User: What surface does this nanobody cover on its target, a WG repeat-containing protein from Fusobacterium?

Target, possibly a single domain: MIKLLIALIMMTTTLFGGDFIKINNFIVEEVPIKRKLENHKIVRVVDGDQASIGLYGIVDSKNNFITKPNNMLIAIKSNYIYLVDIDYREGMMTKDGKWIGEMGVYNYKDKESQMYSELKDKTERDLIIIYKKDGRKFLYGYLNFDGKVQIPMIYDEVNFFSEDLAAVKLNGKWGYINKNGDKVIDFKYSKAGSFQKGEALVRLDGKEFYINKLGNKKAVKSFFRNRKQNISDFFYSIKHMLSSLWSENIKEK

Starting nanobody: EVQVVESGGGLVQPGGSLRLSCAASGFTDSASSQDIAWYRQAPGNQHERVAIILSNGGTFYPDSVKGRFTISRDNAKNTGYLQMNSLKSEDTAVYYCARTVRRGSSGPFESYWGQGTQVTVSS

Model: It covers strands rich in aromatic and aliphatic side chains, along with adjoining loops that carry charges. Binder D35, T100 and F109 gather around target Y88, CDR2 lies against target L55, M72 and I86, and binder R49 and R102 form salt bridges with target D87 and E90, respectively. Every structure, gain and loss discussed here is computed, not measured.

User: Taking that design as the baseline, what does S106T in CDR3 do?

Model: It ranks lower. Binder S106 only grazes target K109, and the variant cannot be placed reliably, so the contacts leave the cost of an added methyl unexplained.

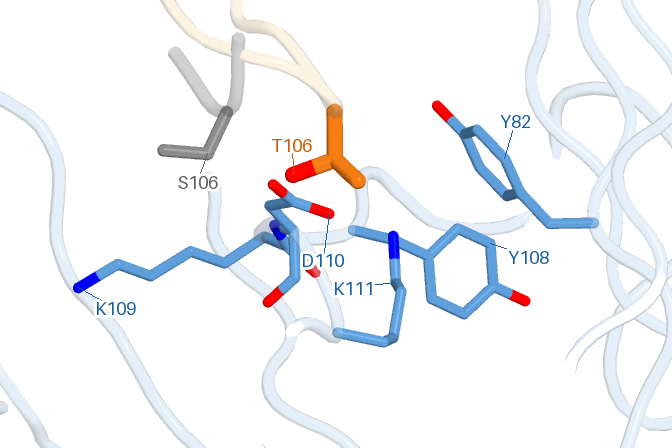
S106T overlaid on the baseline pose, with the old side chain gray, the new one orange, and target residues including K109 blue. Only one of the repeated predictions is pictured each time, with dashes for its possible hydrogen bonds; the discussion ignores those that don't recur across predictions.

User: What about A31S/N56D/G58A/T100R?

Model: Computed binding drops sharply, and no dependable pose emerges. Of the replaced residues, only T100 in CDR3 has a steady partner, target Y88. A long, charged arginine may fit poorly there, though this trial cannot separate the mutations.

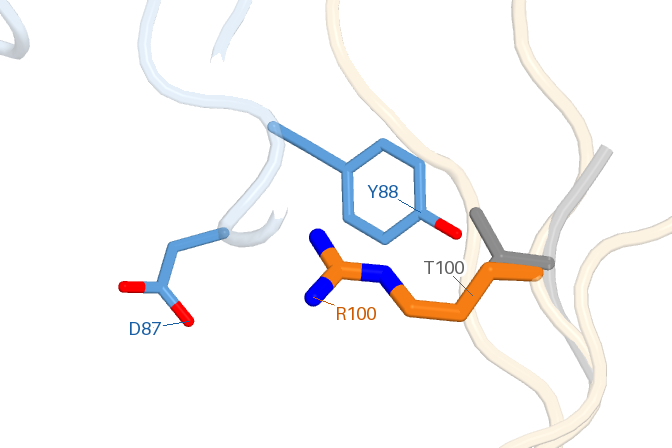
T100R overlaid on the baseline pose beside target D87 and Y88.

User: And T100Y alone?

Model: The modelled interaction gets weaker. Threonine rests against target Y88, and a bulky ring might crowd that spot, but the variant's placement is uncertain.

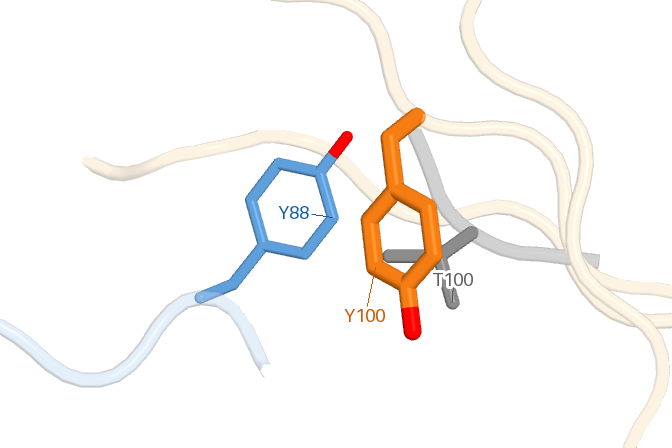
T100Y beside target Y88.

User: How does Y61S/S106Q/P108I fare?

Model: It ranks far lower, with no trustworthy pose. In the baseline, Y61 in CDR2 meets target Q50, and P108 in CDR3 meets target F138. Losing either ring could contribute.

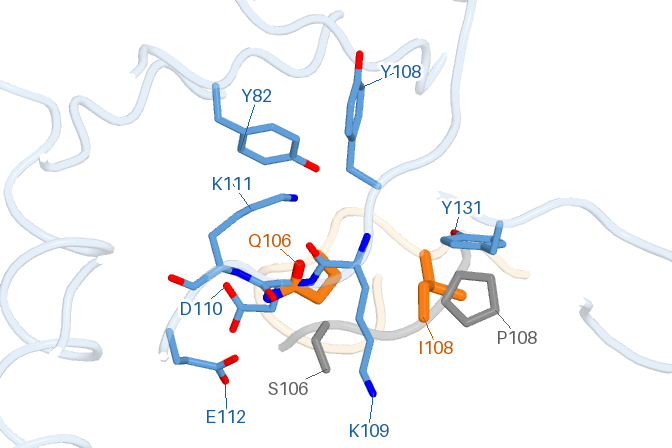
S106Q and P108I overlaid on the baseline pose near target K109 and Y131.

User: What happens with A31F/T100K/R102F?

Model: It is predicted to bind much more weakly, and its position is unresolved. Binder A31 has no steady contact to lose, but lysine replaces the threonine beside target Y88, and phenylalanine cannot keep arginine's polar bonds to target Y82 and E90. No single cause is isolated.

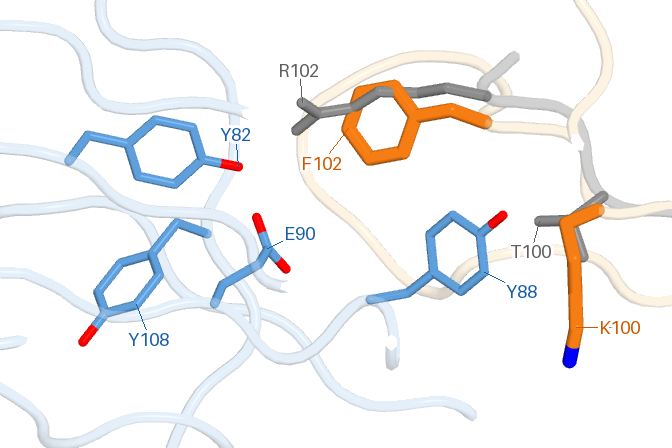
R102F and T100K overlaid on the baseline pose near target Y82, Y88 and E90.

User: And I52M/R102Q/S106K/P108Y?

Model: Computed binding goes down. Binder I52 and S106 only brush the target, whereas the other mutations remove the charge paired with target E90 and the proline against target F138. Any new contacts are too uncertain to interpret.

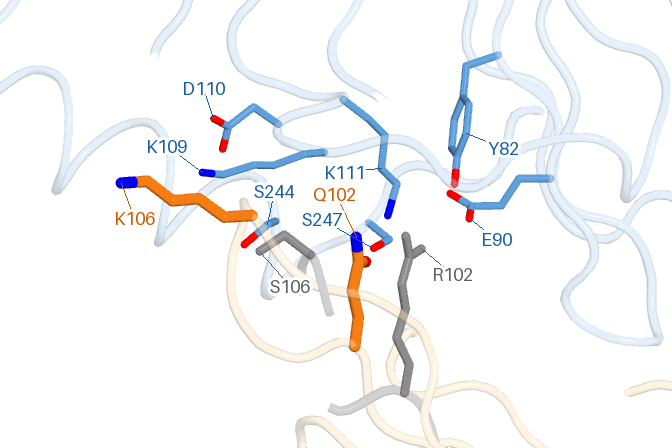
R102Q and S106K with target Y82, E90 and K109.

User: What does F109D do?

Model: It is predicted to weaken binding greatly. This CDR3 phenylalanine lies against target V84 and Y88. No reliable pose results, but a small carboxylate probably suits that hydrophobic patch badly.

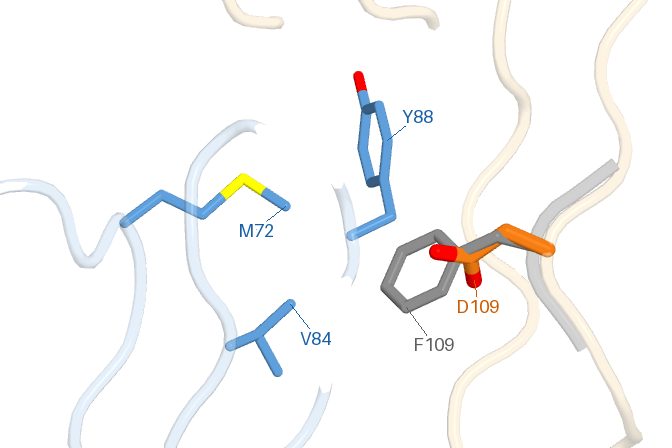
F109D overlaid on the baseline pose near target M72, V84 and Y88.

User: How about I52L/P108A/F109G?

Model: The variant ranks far lower and finds no convincing placement. It trims the rings touching target F138, V84 and Y88 and may loosen CDR3. The effect of I52L cannot be separated.

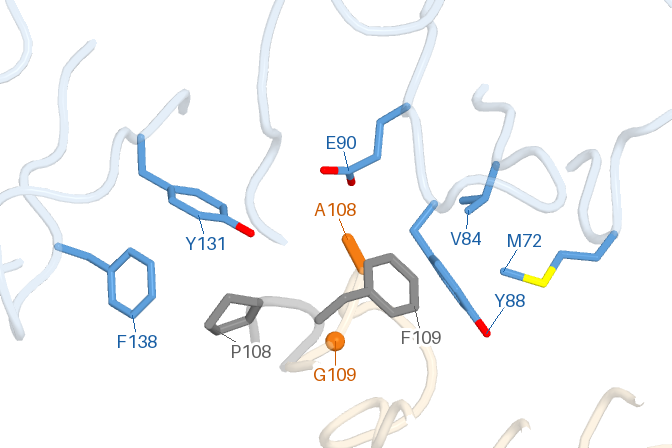
P108A and F109G overlaid on the baseline pose near target V84, Y88 and F138.

User: What comes of R102F/G104P/S105G?

Model: The modelled interaction gets stronger, making this the new baseline. The pose shifts, and binder F102 trades arginine's polar bonds for packing against target M72, V84 and Y88. Binder P104 meets target L73 and Y82, where glycine had no steady partner. Serine only grazed target E112, but binder G105 hydrogen-bonds through its backbone to target Y82 and the D110 backbone.

Binder G107 also gains a hydrogen bond to target Y131, while binder F109 leaves target V84. R102F appeared in a losing combination too, so its value may depend on its neighbours.

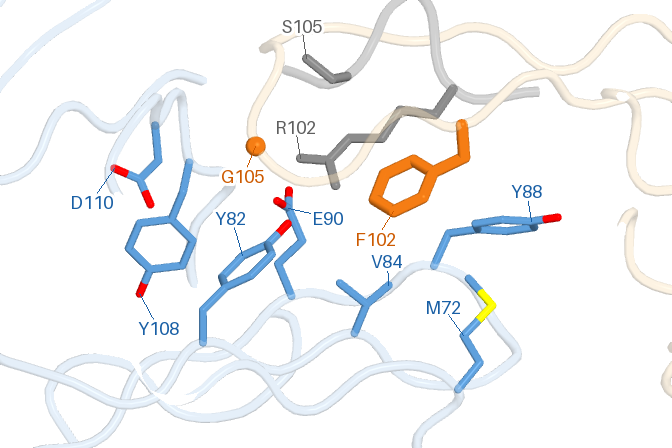
R102F and S105G with target M72, Y82, Y88 and D110.

User: From there, what does T100G/P104V/G105R do?

Model: Computed binding falls steeply, leaving no clear pose. The mutations remove packing against target Y88 and replace the proline and glycine beside target Y82, which may shape the loop for backbone bonding.

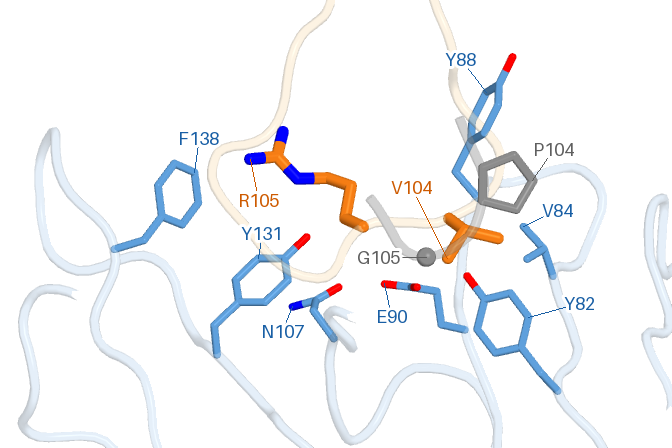
G105R and P104V overlaid on the baseline pose near target Y82, E90 and Y131.

User: And D35S in CDR1?

Model: It ranks far lower. Serine keeps the hydrogen bond to target Y88 but loses the packing. As the pose shifts, binder L54 leaves target I86 and binder R49 bonds to that residue's backbone. These changes do not clearly explain so large a drop.

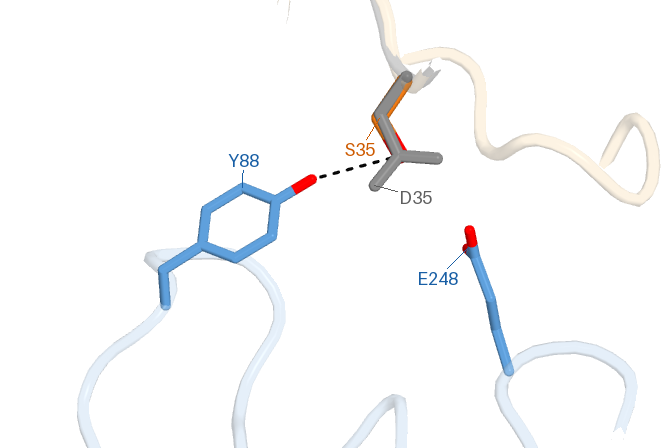
D35S near target Y88 and E248, with the old binder overlaid on the new pose.

User: What about L54F/F60Y/T100L/P108M?

Model: The modelled interaction gets much weaker. In a shifted pose, binder F54 adds target I53, and binder Y60 swaps target G54 and L55 for Q50 and I53. Binder L100 still meets target Y88, but binder M108 loses target Y140 and binder F102 loses target M72. Together, the larger side chains may displace the nanobody.

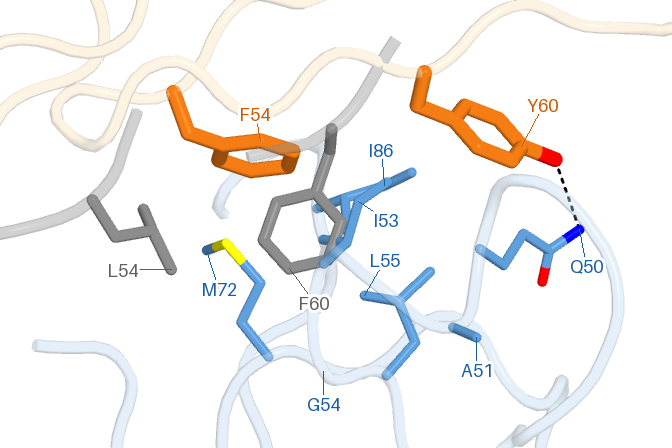
F60Y and L54F with target I53, L55, M72 and I86.

User: What does T59Y in CDR2 do?

Model: It is predicted to bind more tightly and is carried forward. Threonine had no steady contact, whereas tyrosine lies against target I53 and pairs with it backbone to backbone. Binder Y61 and R49 gain hydrogen bonds to the backbones of target A51 and I86, respectively. Strand-like pairing plausibly outweighs some packing lost by binder L54, F60 and F102.

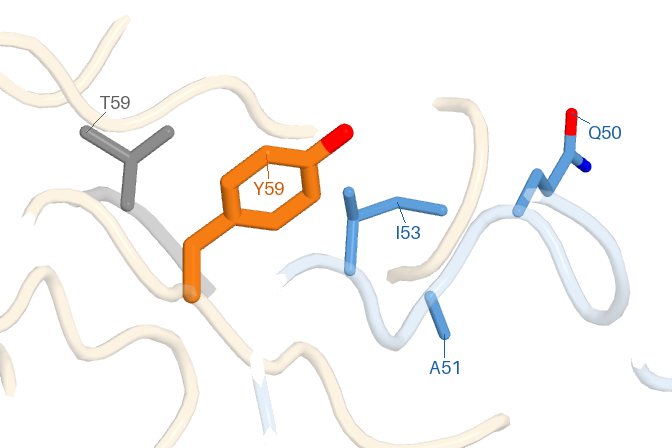
T59Y with target Q50, A51 and I53.

User: How does D35N/I52L/T100V/S106T compare?

Model: Computed binding goes up, and this becomes the baseline. Binder N35 keeps the hydrogen bond to target Y88 without the packing, V100 stays against that ring, and L52 turns a glancing contact with target I86 into packing. Binder T106 loses serine's hydrogen bond to target S113. Elsewhere, binder F60 and F102 regain target L55 and M72. A better hydrophobic fit is plausible, but no mutation earns the credit alone.

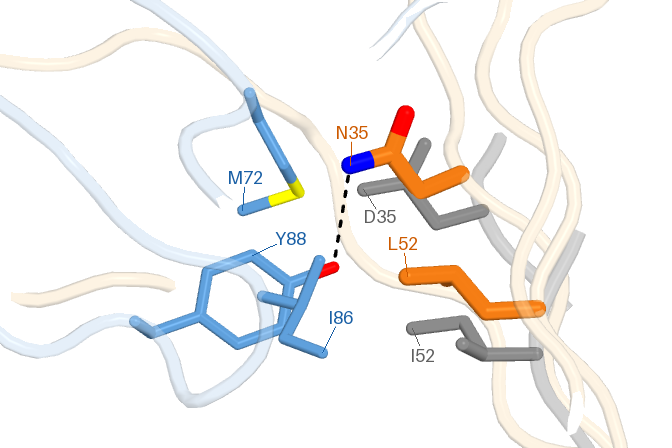
D35N and I52L with target M72, I86 and Y88.

User: And N35D/Y59T/V100T/T106S?

Model: These reversions are predicted to weaken binding. Contacts with target Y88 persist and binder position 106 remains peripheral, but T59 loses tyrosine's packing against target S52 and I53, along with the backbone bond. That agrees with the isolated T59Y result, though the other mutations may contribute.

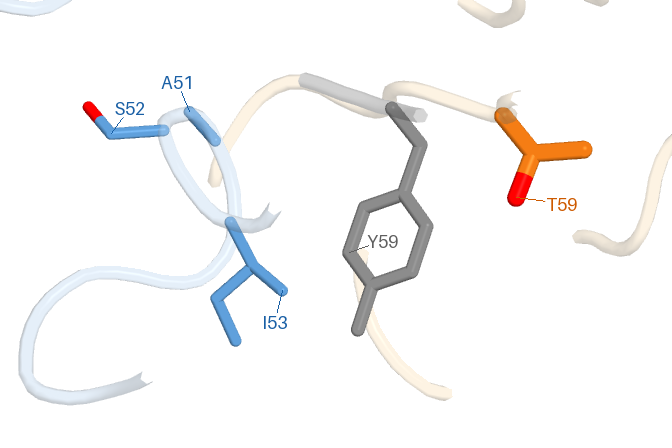
Y59T with target A51, S52 and I53.

User: Which design ranks highest overall?

Model: The one carrying D35N/I52L/T59Y/T100V/R102F/G104P/S105G/S106T, which ranks far above the start and has a confidently predicted interface.

Its sequence: EVQVVESGGGLVQPGGSLRLSCAASGFTDSASSQNIAWYRQAPGNQHERVALILSNGGYFYPDSVKGRFTISRDNAKNTGYLQMNSLKSEDTAVYYCARVVFRPGTGPFESYWGQGTQVTVSS

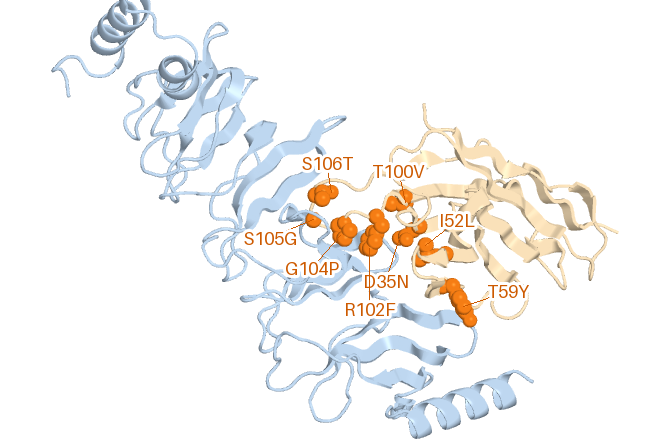
The whole final complex, with the target pale blue, the binder pale orange, and side chains that differ from the start as orange spheres.

User: What does this target want from a binder?

Model: The predictions favor hydrophobic cover around target V84 and Y88, supplied by binder F102, F109 and a compact, branched valine or threonine at 100, with asparagine or aspartate at 35 for hydrogen bonding. In CDR3, they favor P104 and G105 together with F102, reaching target Y82 and D110, and P108 against target Y131 and F138.

In CDR2, they favor Y59 and Y61 pairing with the backbone of target I53 and A51, while binder L52, L54 and F60 cover target I86, M72 and L55. Framework R49 and K66 supply positive charges for target D87 and D49.

The predictions disfavor aspartate at binder position 109, serine at 35 and tyrosine at 100. Less certainly, since the evidence comes from combined mutations, they also disfavor long charged residues at 100 and enlarging several interface side chains at once.